# Fitting a minibinder to a phage tail protein

The binder in this post covers a patch of strands and loops on a phage major tail protein of the TP901-1 family. The strands supply a largely hydrophobic floor, bordered by loops and an extended stretch near the N-terminus.

Target sequence: MPNPDEQTVETARKPVSIYEIQHWIKFPGDTAYTQVTEDTKADSSRDTNTYEPTYLDRKVQPKYVLGRTDTVEFEIDAMAPGGIQQKLAKYEDETDVSVEYVRTIGYDFEKGAAVAQTALVAKHAQATLNMNPFSGDDIAPIVMSPTLTVTTDYDLGTFDATKGTFTPATATA

Starting binder, 63 residues: SMKLIFEIDVTVYYDEDTTEQELLIVRLELQFTLYDIVQDIRERFKGYEVEIGTGIQYIKLHN

Co-folded model of the target and the binder:
Amino acid sequence: MPNPDEQTVETARKPVSIYEIQHWIKFPGDTAYTQVTEDTKADSSRDTNTYEPTYLDRKVQPKYVLGRTDTVEFEIDAMAPGGIQQKLAKYEDETDVSVEYVRTIGYDFEKGAAVAQTALVAKHAQATLNMNPFSGDDIAPIVMSPTLTVTTDYDLGTFDATKGTFTPATATA
Amino acid sequence: SMKLIFEIDVTVYYDEDTTEQELLIVRLELQFTLYDIVQDIRERFKGYEVEIGTGIQYIKLHN
């Protein structure tokens, strides 16, 4: 029989399985986000915007950090029938389309468990959408290549994937 | 097969003045930070079969 004065701490370790990040775009005039699906690429990058003047009165030149630019580059199967393909086709000839972007995580690292699709861990920002031009005037492109340029800081919150809606964490205070 | 196992626990200490709103934001920021770390490990060790696990963390009481 266990000794009642003994304190045992059990740690349940569960492997983090590969879990999907979801990407969601709200297009102009829409009330809900459209999920990016059939993507073969979703690359995020961050560039630091700098001002590097050359001052003639000194040997060591300054570098000023003015901000940063975040982008997300997608490659999406153009031949798949889906909502995101239809939305992108509508804007294929437009530049700097103002959209809202949400990225979700389907896993809660504090709990070590999957997150309900109604309350995904999410971050949100404003962005501009541009379709990358095709090289060499392809007759039947098989890939759509939208790029999002993030124009605001990310705000954190939750996302309901069943409704396509974002709730900022600051709104729940 | 042989395997290497590394375990990491993240503990954030906060004072009693921390609001629930502030703590919620910290939690969400940690989720994205941990996700970035997990993806960096997966990318750097693509040549291996990698499983990445997190545990349920227990709060130690300090007297």

The binder's helix lays L28, F32 and Y35 across that floor, while its Q31 meets the target loop carrying D108 and F109. The binder's second strand runs beside the N-terminal stretch, with a backbone hydrogen bond from I52 to target V16.

Each variant is made from the best design so far, the incumbent, and compared with it. All structures and effects on binding are computed by a prediction model, so treat them as plausible guesses rather than measurements.

## 1. I25V and E29K

With I25V and E29K, the variant underperforms in silico. In the incumbent's helix, I25 grazes target L156 and E29 rests against it. The model cannot place the variant reliably, leaving the effects of the shorter side chain and the charge reversal unresolved.

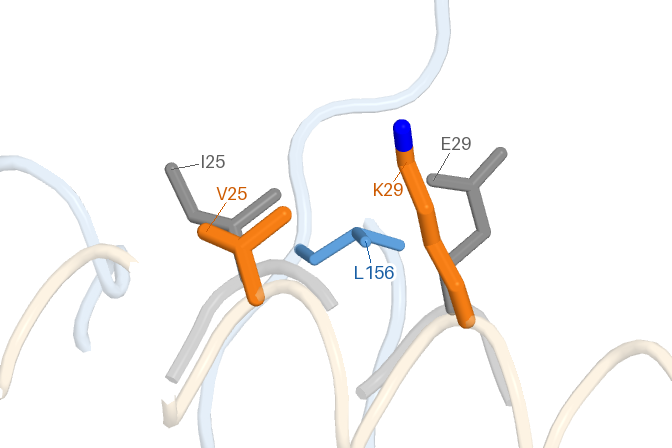
I25V and E29K near target L156, overlaid on the incumbent's pose, with old side chains gray, new ones orange and target residues blue. In every panel, a dashed line is a polar contact in that particular model; only those that persist from model to model count as bonds in the text.

## 2. E7H, G55Y and Y58S

Combining E7H, G55Y and Y58S decreases predicted affinity. Beforehand, binder E7 and G55 both skim target R13, G55 also lies by target A12 and F109, and Y58 has no consistent partner. A tyrosine may not fit in the glycine's place, but there is no dependable pose to confirm this.

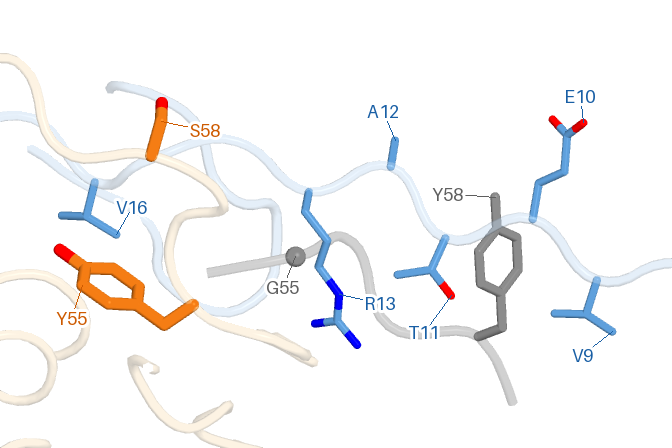
Y58S and G55Y overlaid on the incumbent's pose, beside target V9 through R13 and V16.

## 3. Y35F

Y35F is predicted to be roughly neutral, so the starting design stays. Binder Y35 lies against target I21, I105 and F109. Its hydroxyl seems to add little, although the phenylalanine variant's placement is uncertain.

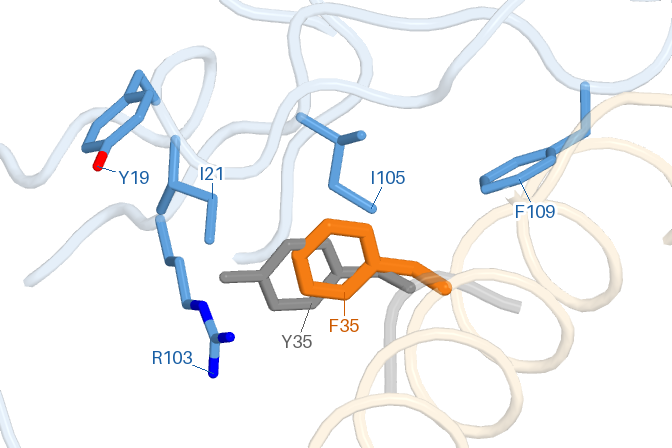
Y35F among target Y19, I21, R103, I105 and F109.

## 4. T54I

With T54I, the modelled interaction gets stronger, and the variant becomes the incumbent. The threonine touched target F109; isoleucine keeps that contact, reaches target V16 and forms a backbone hydrogen bond with target K14. A branched, nonpolar side chain suits both a strand and these greasy neighbors, and probably helps align the backbones.

Elsewhere, binder E7, L28 and V38 gain packing against target R13, V121 and Y19, respectively, while Q31 and R42 lose theirs against target D108 and I18.

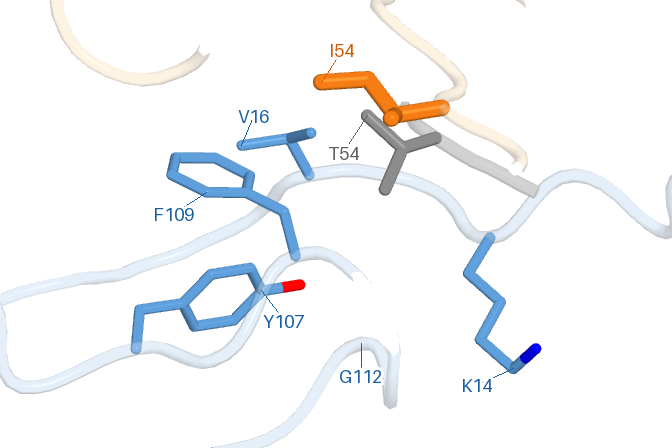
T54I with target K14, V16, Y107, F109 and G112.

## 5. E29R, G53Y and Q57E

The variant carrying E29R, G53Y and Q57E outperforms the incumbent in silico, and all three mutations carry forward. Binder Y53 lies along target R13, K14 and P15, which glycine hardly reached. Position 29 still touches target L156, while position 57 trades a hydrogen bond to target T11 for a glancing contact with V9. The ring's added surface is a plausible cause, though it is not tested alone.

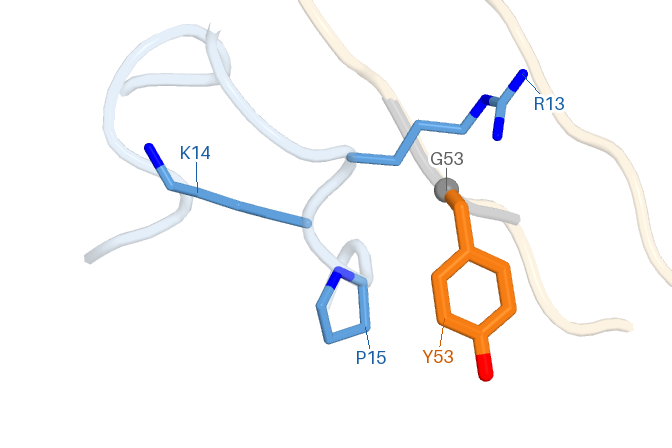
G53Y beside target R13, K14 and P15.

## 6. L28A

L28A sharply decreases predicted affinity. The leucine spans target L156 and G157, whereas alanine reaches only L156. Binder E7 and D9 also lose packing against target R13, and binder Q21 loses its hydrogen bond to the backbone of target A169. Removing hydrophobic bulk here appears to loosen distant parts of the interface.

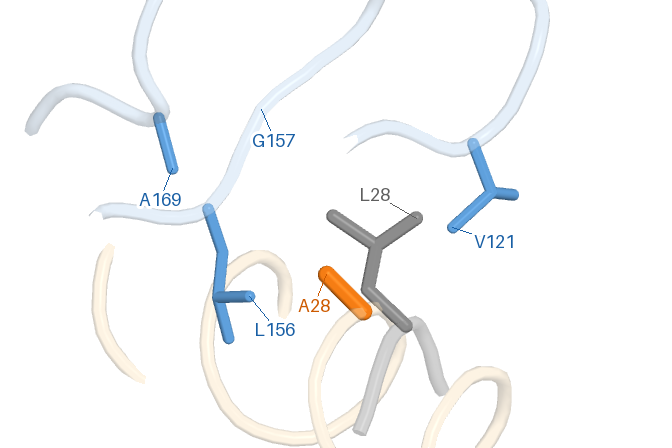
L28A with target V121, L156, G157 and A169.

## 7. D9Y and Q31R

D9Y with Q31R makes the design much less likely to bind, by the model. In the incumbent, D9 forms a salt bridge with target R13, and Q31 hydrogen-bonds to target D108 and the F109 backbone. No credible pose emerges afterward. Losing the negative charge, crowding the loop with arginine, or both could be responsible.

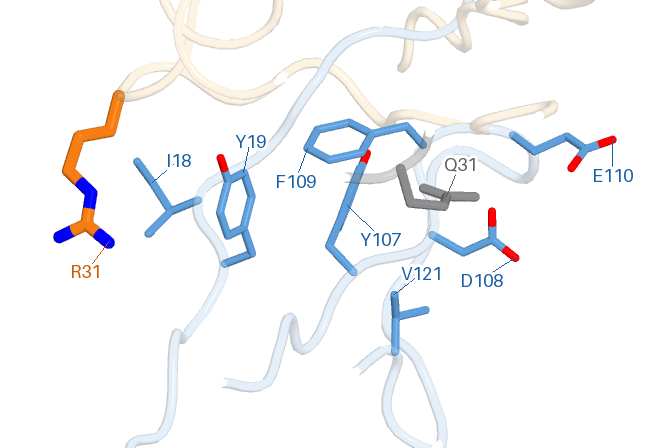
Q31R overlaid on the incumbent's pose, near target Y107 through E110 and V121.

## 8. R29I, F32Y and Y53Q

Together, R29I, F32Y and Y53Q weaken the modelled interaction. Binder I29 still meets target L156, and Y32 keeps phenylalanine's contacts while adding hydrogen bonds to the backbones of target R103 and K123. However, Q53 retains only target R13, and binder L24 loses target A169. The lost packing, or the cost of burying a hydroxyl, may outweigh the new bonds.

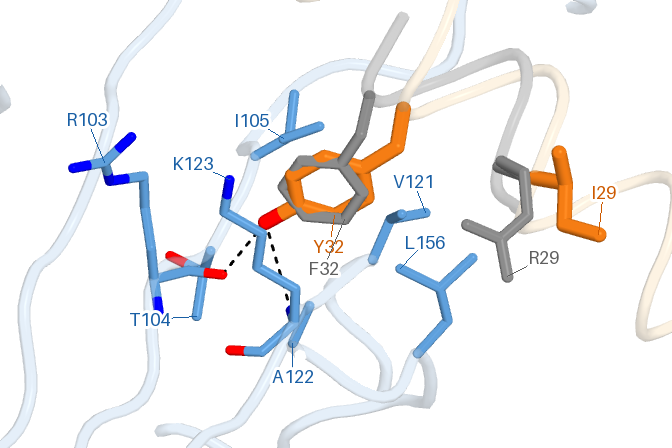
F32Y and R29I with target R103, I105, V121, K123 and L156.

## 9. Q31I, I52V and I56V

The combination of Q31I, I52V and I56V is predicted to be strongly deleterious, and its placement is unreliable. Isoleucine cannot reproduce Q31's side-chain hydrogen bonds to the target loop. The valines also shorten side chains that touched target V16 (from position 52) and F109 and E110 (from 56), so several losses may add up.

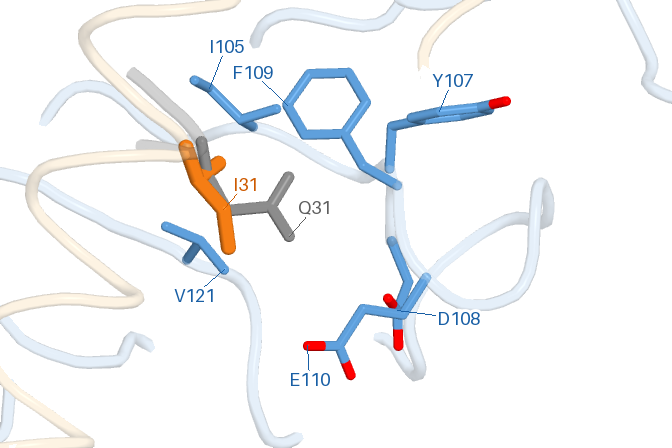
Q31I with target I105, Y107 through E110 and V121.

## 10. I25V

On its own, I25V underperforms in silico by a wide margin. In this incumbent, I25 rests on target T170; with valine, the model finds no convincing arrangement. That modest contact hardly explains so large an effect, but the result suggests I25V may also have hurt variant 1.

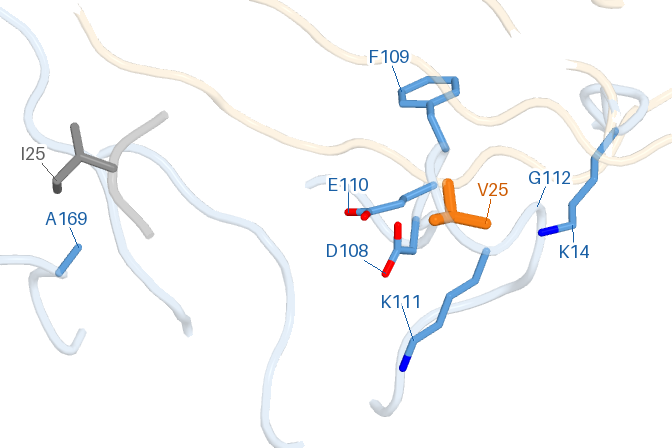
I25V overlaid on the incumbent's pose, with target K14, D108 through G112 and A169.

## 11. Q31H, V38Y and R42I

With Q31H, V38Y and R42I, predicted affinity falls steeply and the pose becomes uncertain. In the incumbent, Q31 bonds to the target loop, V38 sits against target Y19 and F109, and R42 hydrogen-bonds to the backbone of target V16 and S17. Histidine changes the bonding geometry, tyrosine adds bulk and isoleucine removes hydrogen-bond donors; any could contribute.

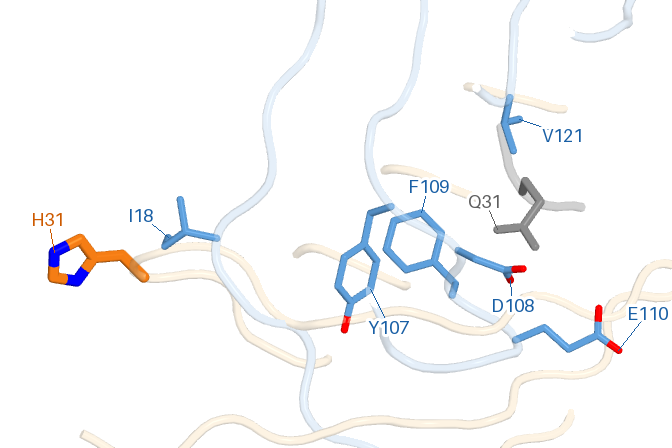
Q31H overlaid on the incumbent's pose, near target I18, Y107 through E110 and V121.

## 12. Y35H

Y35H is predicted to be beneficial and joins the incumbent. Histidine keeps tyrosine's packing against target Y19, I21, I105 and F109, and adds a hydrogen bond to Y19. That bond, absent with tyrosine and unavailable to phenylalanine, may explain the gain. It comes despite binder E7 and D9 losing packing against target R13, and I54 losing its backbone bond to target K14.

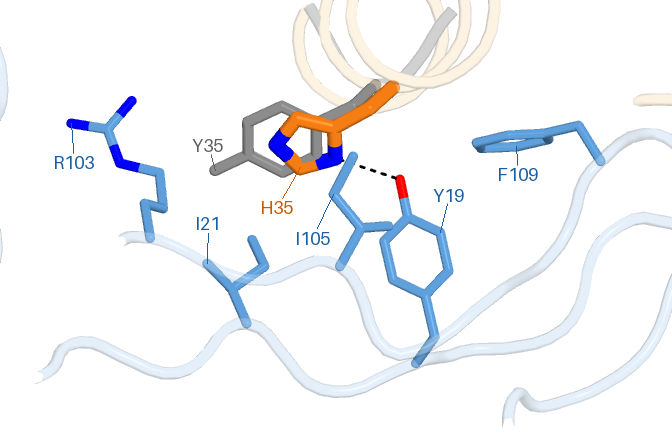
Y35H among target Y19, I21, R103, I105 and F109.

## 13. Q31N, L34W and Y53I

Introducing Q31N, L34W and Y53I makes the modelled interaction far weaker, with no trustworthy pose. Asparagine keeps glutamine's amide but may be too short to reach the target loop. Tryptophan could also crowd target F109, where L34 sat, and isoleucine replaces the ring that covered target K14 and P15.

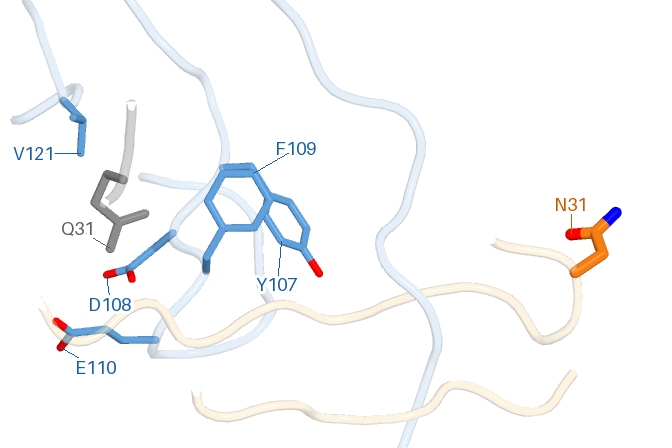
Q31N overlaid on the incumbent's pose, beside target Y107 through E110 and V121.

## 14. F32M

F32M leaves predicted affinity about unchanged and is not kept. Methionine preserves the contacts with target I105, V121, A122 and K123, giving up L156. A flexible hydrophobic chain can apparently stand in for the ring.

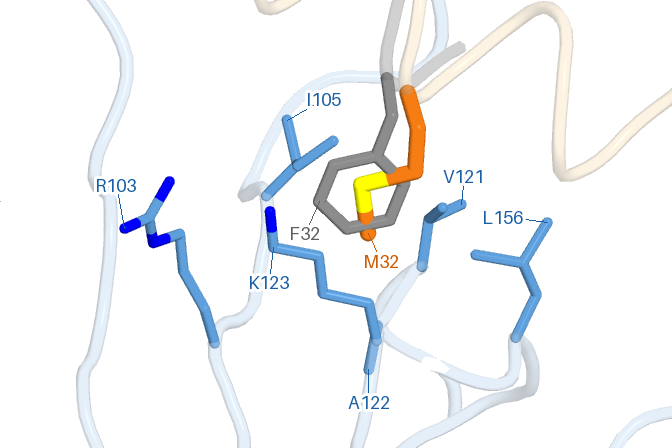
F32M with target R103, I105, V121 through K123 and L156.

## 15. Q31Y and F32M

Pairing Q31Y with F32M leaves the design far less likely to bind, by the model, and without a clear placement. Since F32M alone is neutral, suspicion falls on Q31Y. A bulky ring probably cannot fit against target V121 while making glutamine's hydrogen bonds to D108 and F109.

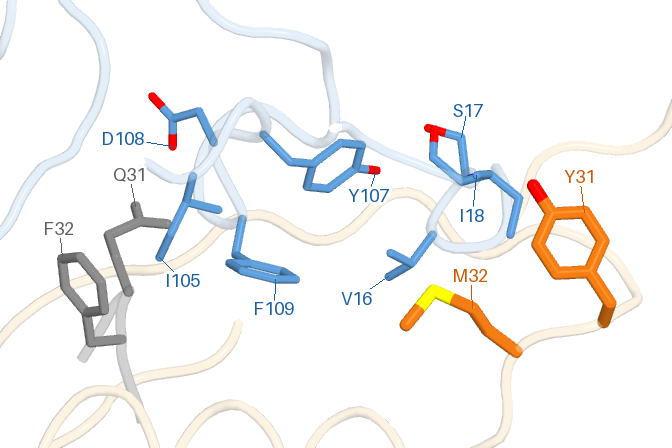
Q31Y and F32M overlaid on the incumbent's pose, with target V16 through I18, I105 and Y107 through F109.

## 16. Y48Q and E49N

Y48Q and E49N increase predicted affinity, and both are kept. They sit where a binder loop enters the second strand, and neither position consistently touches the target before or after. Elsewhere, binder E7 and D9 regain packing against target R13, and V38 reaches target V16. The effect seems indirect, and the contacts do not reveal its cause.

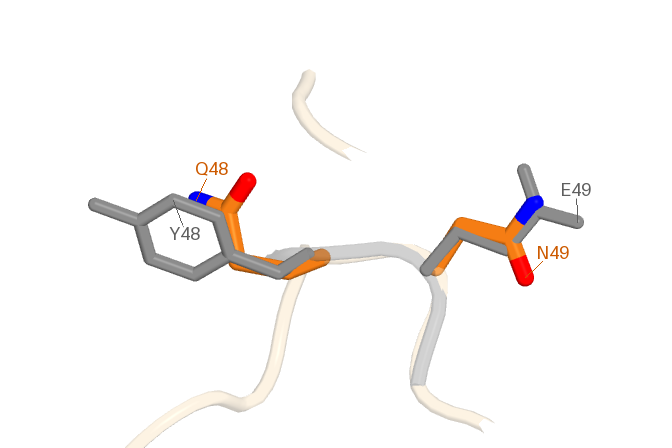
Y48Q and E49N, with the old binder overlaid on the new pose and no target residue close enough to draw.

## What this target wants

Variant 16 is the best design overall and far outperforms the start in silico. It carries E29R, Y35H, Y48Q, E49N, G53Y, T54I and Q57E, and its interface is modelled with confidence.

Final binder: SMKLIFEIDVTVYYDEDTTEQELLIVRLRLQFTLHDIVQDIRERFKGQNVEIYIGIEYIKLHN

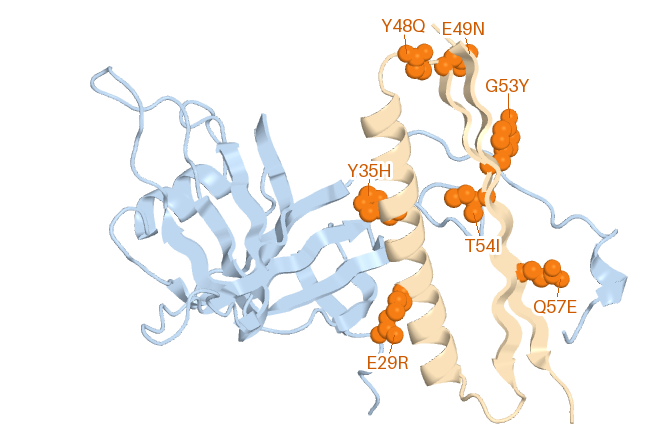
The final complex, with the target pale blue, the binder pale orange and side chains that differ from the start as orange spheres.

Along the binder's helix, the predictions favor hydrophobic bulk over the target's strands: leucine at 28, and phenylalanine or methionine at 32. Beside these they favor well-placed polar groups, with glutamine at 31 bonding to target D108 and F109, and histidine at 35 bonding to target Y19. Binder L34 and V38 help surround target F109.

Along the second strand, they favor backbone pairing with target K14 and V16, a nonpolar isoleucine at 54 and, less certainly, an aromatic ring at 53. On the first strand, acidic residues at 7 and 9 complement target R13.

The predictions argue against shrinking binder L28 or I25, and against replacing Q31: every variant that changes it fares much worse, although each carries other mutations too. Extra hydrogen bonds are no guarantee of a predicted gain when packing is lost elsewhere.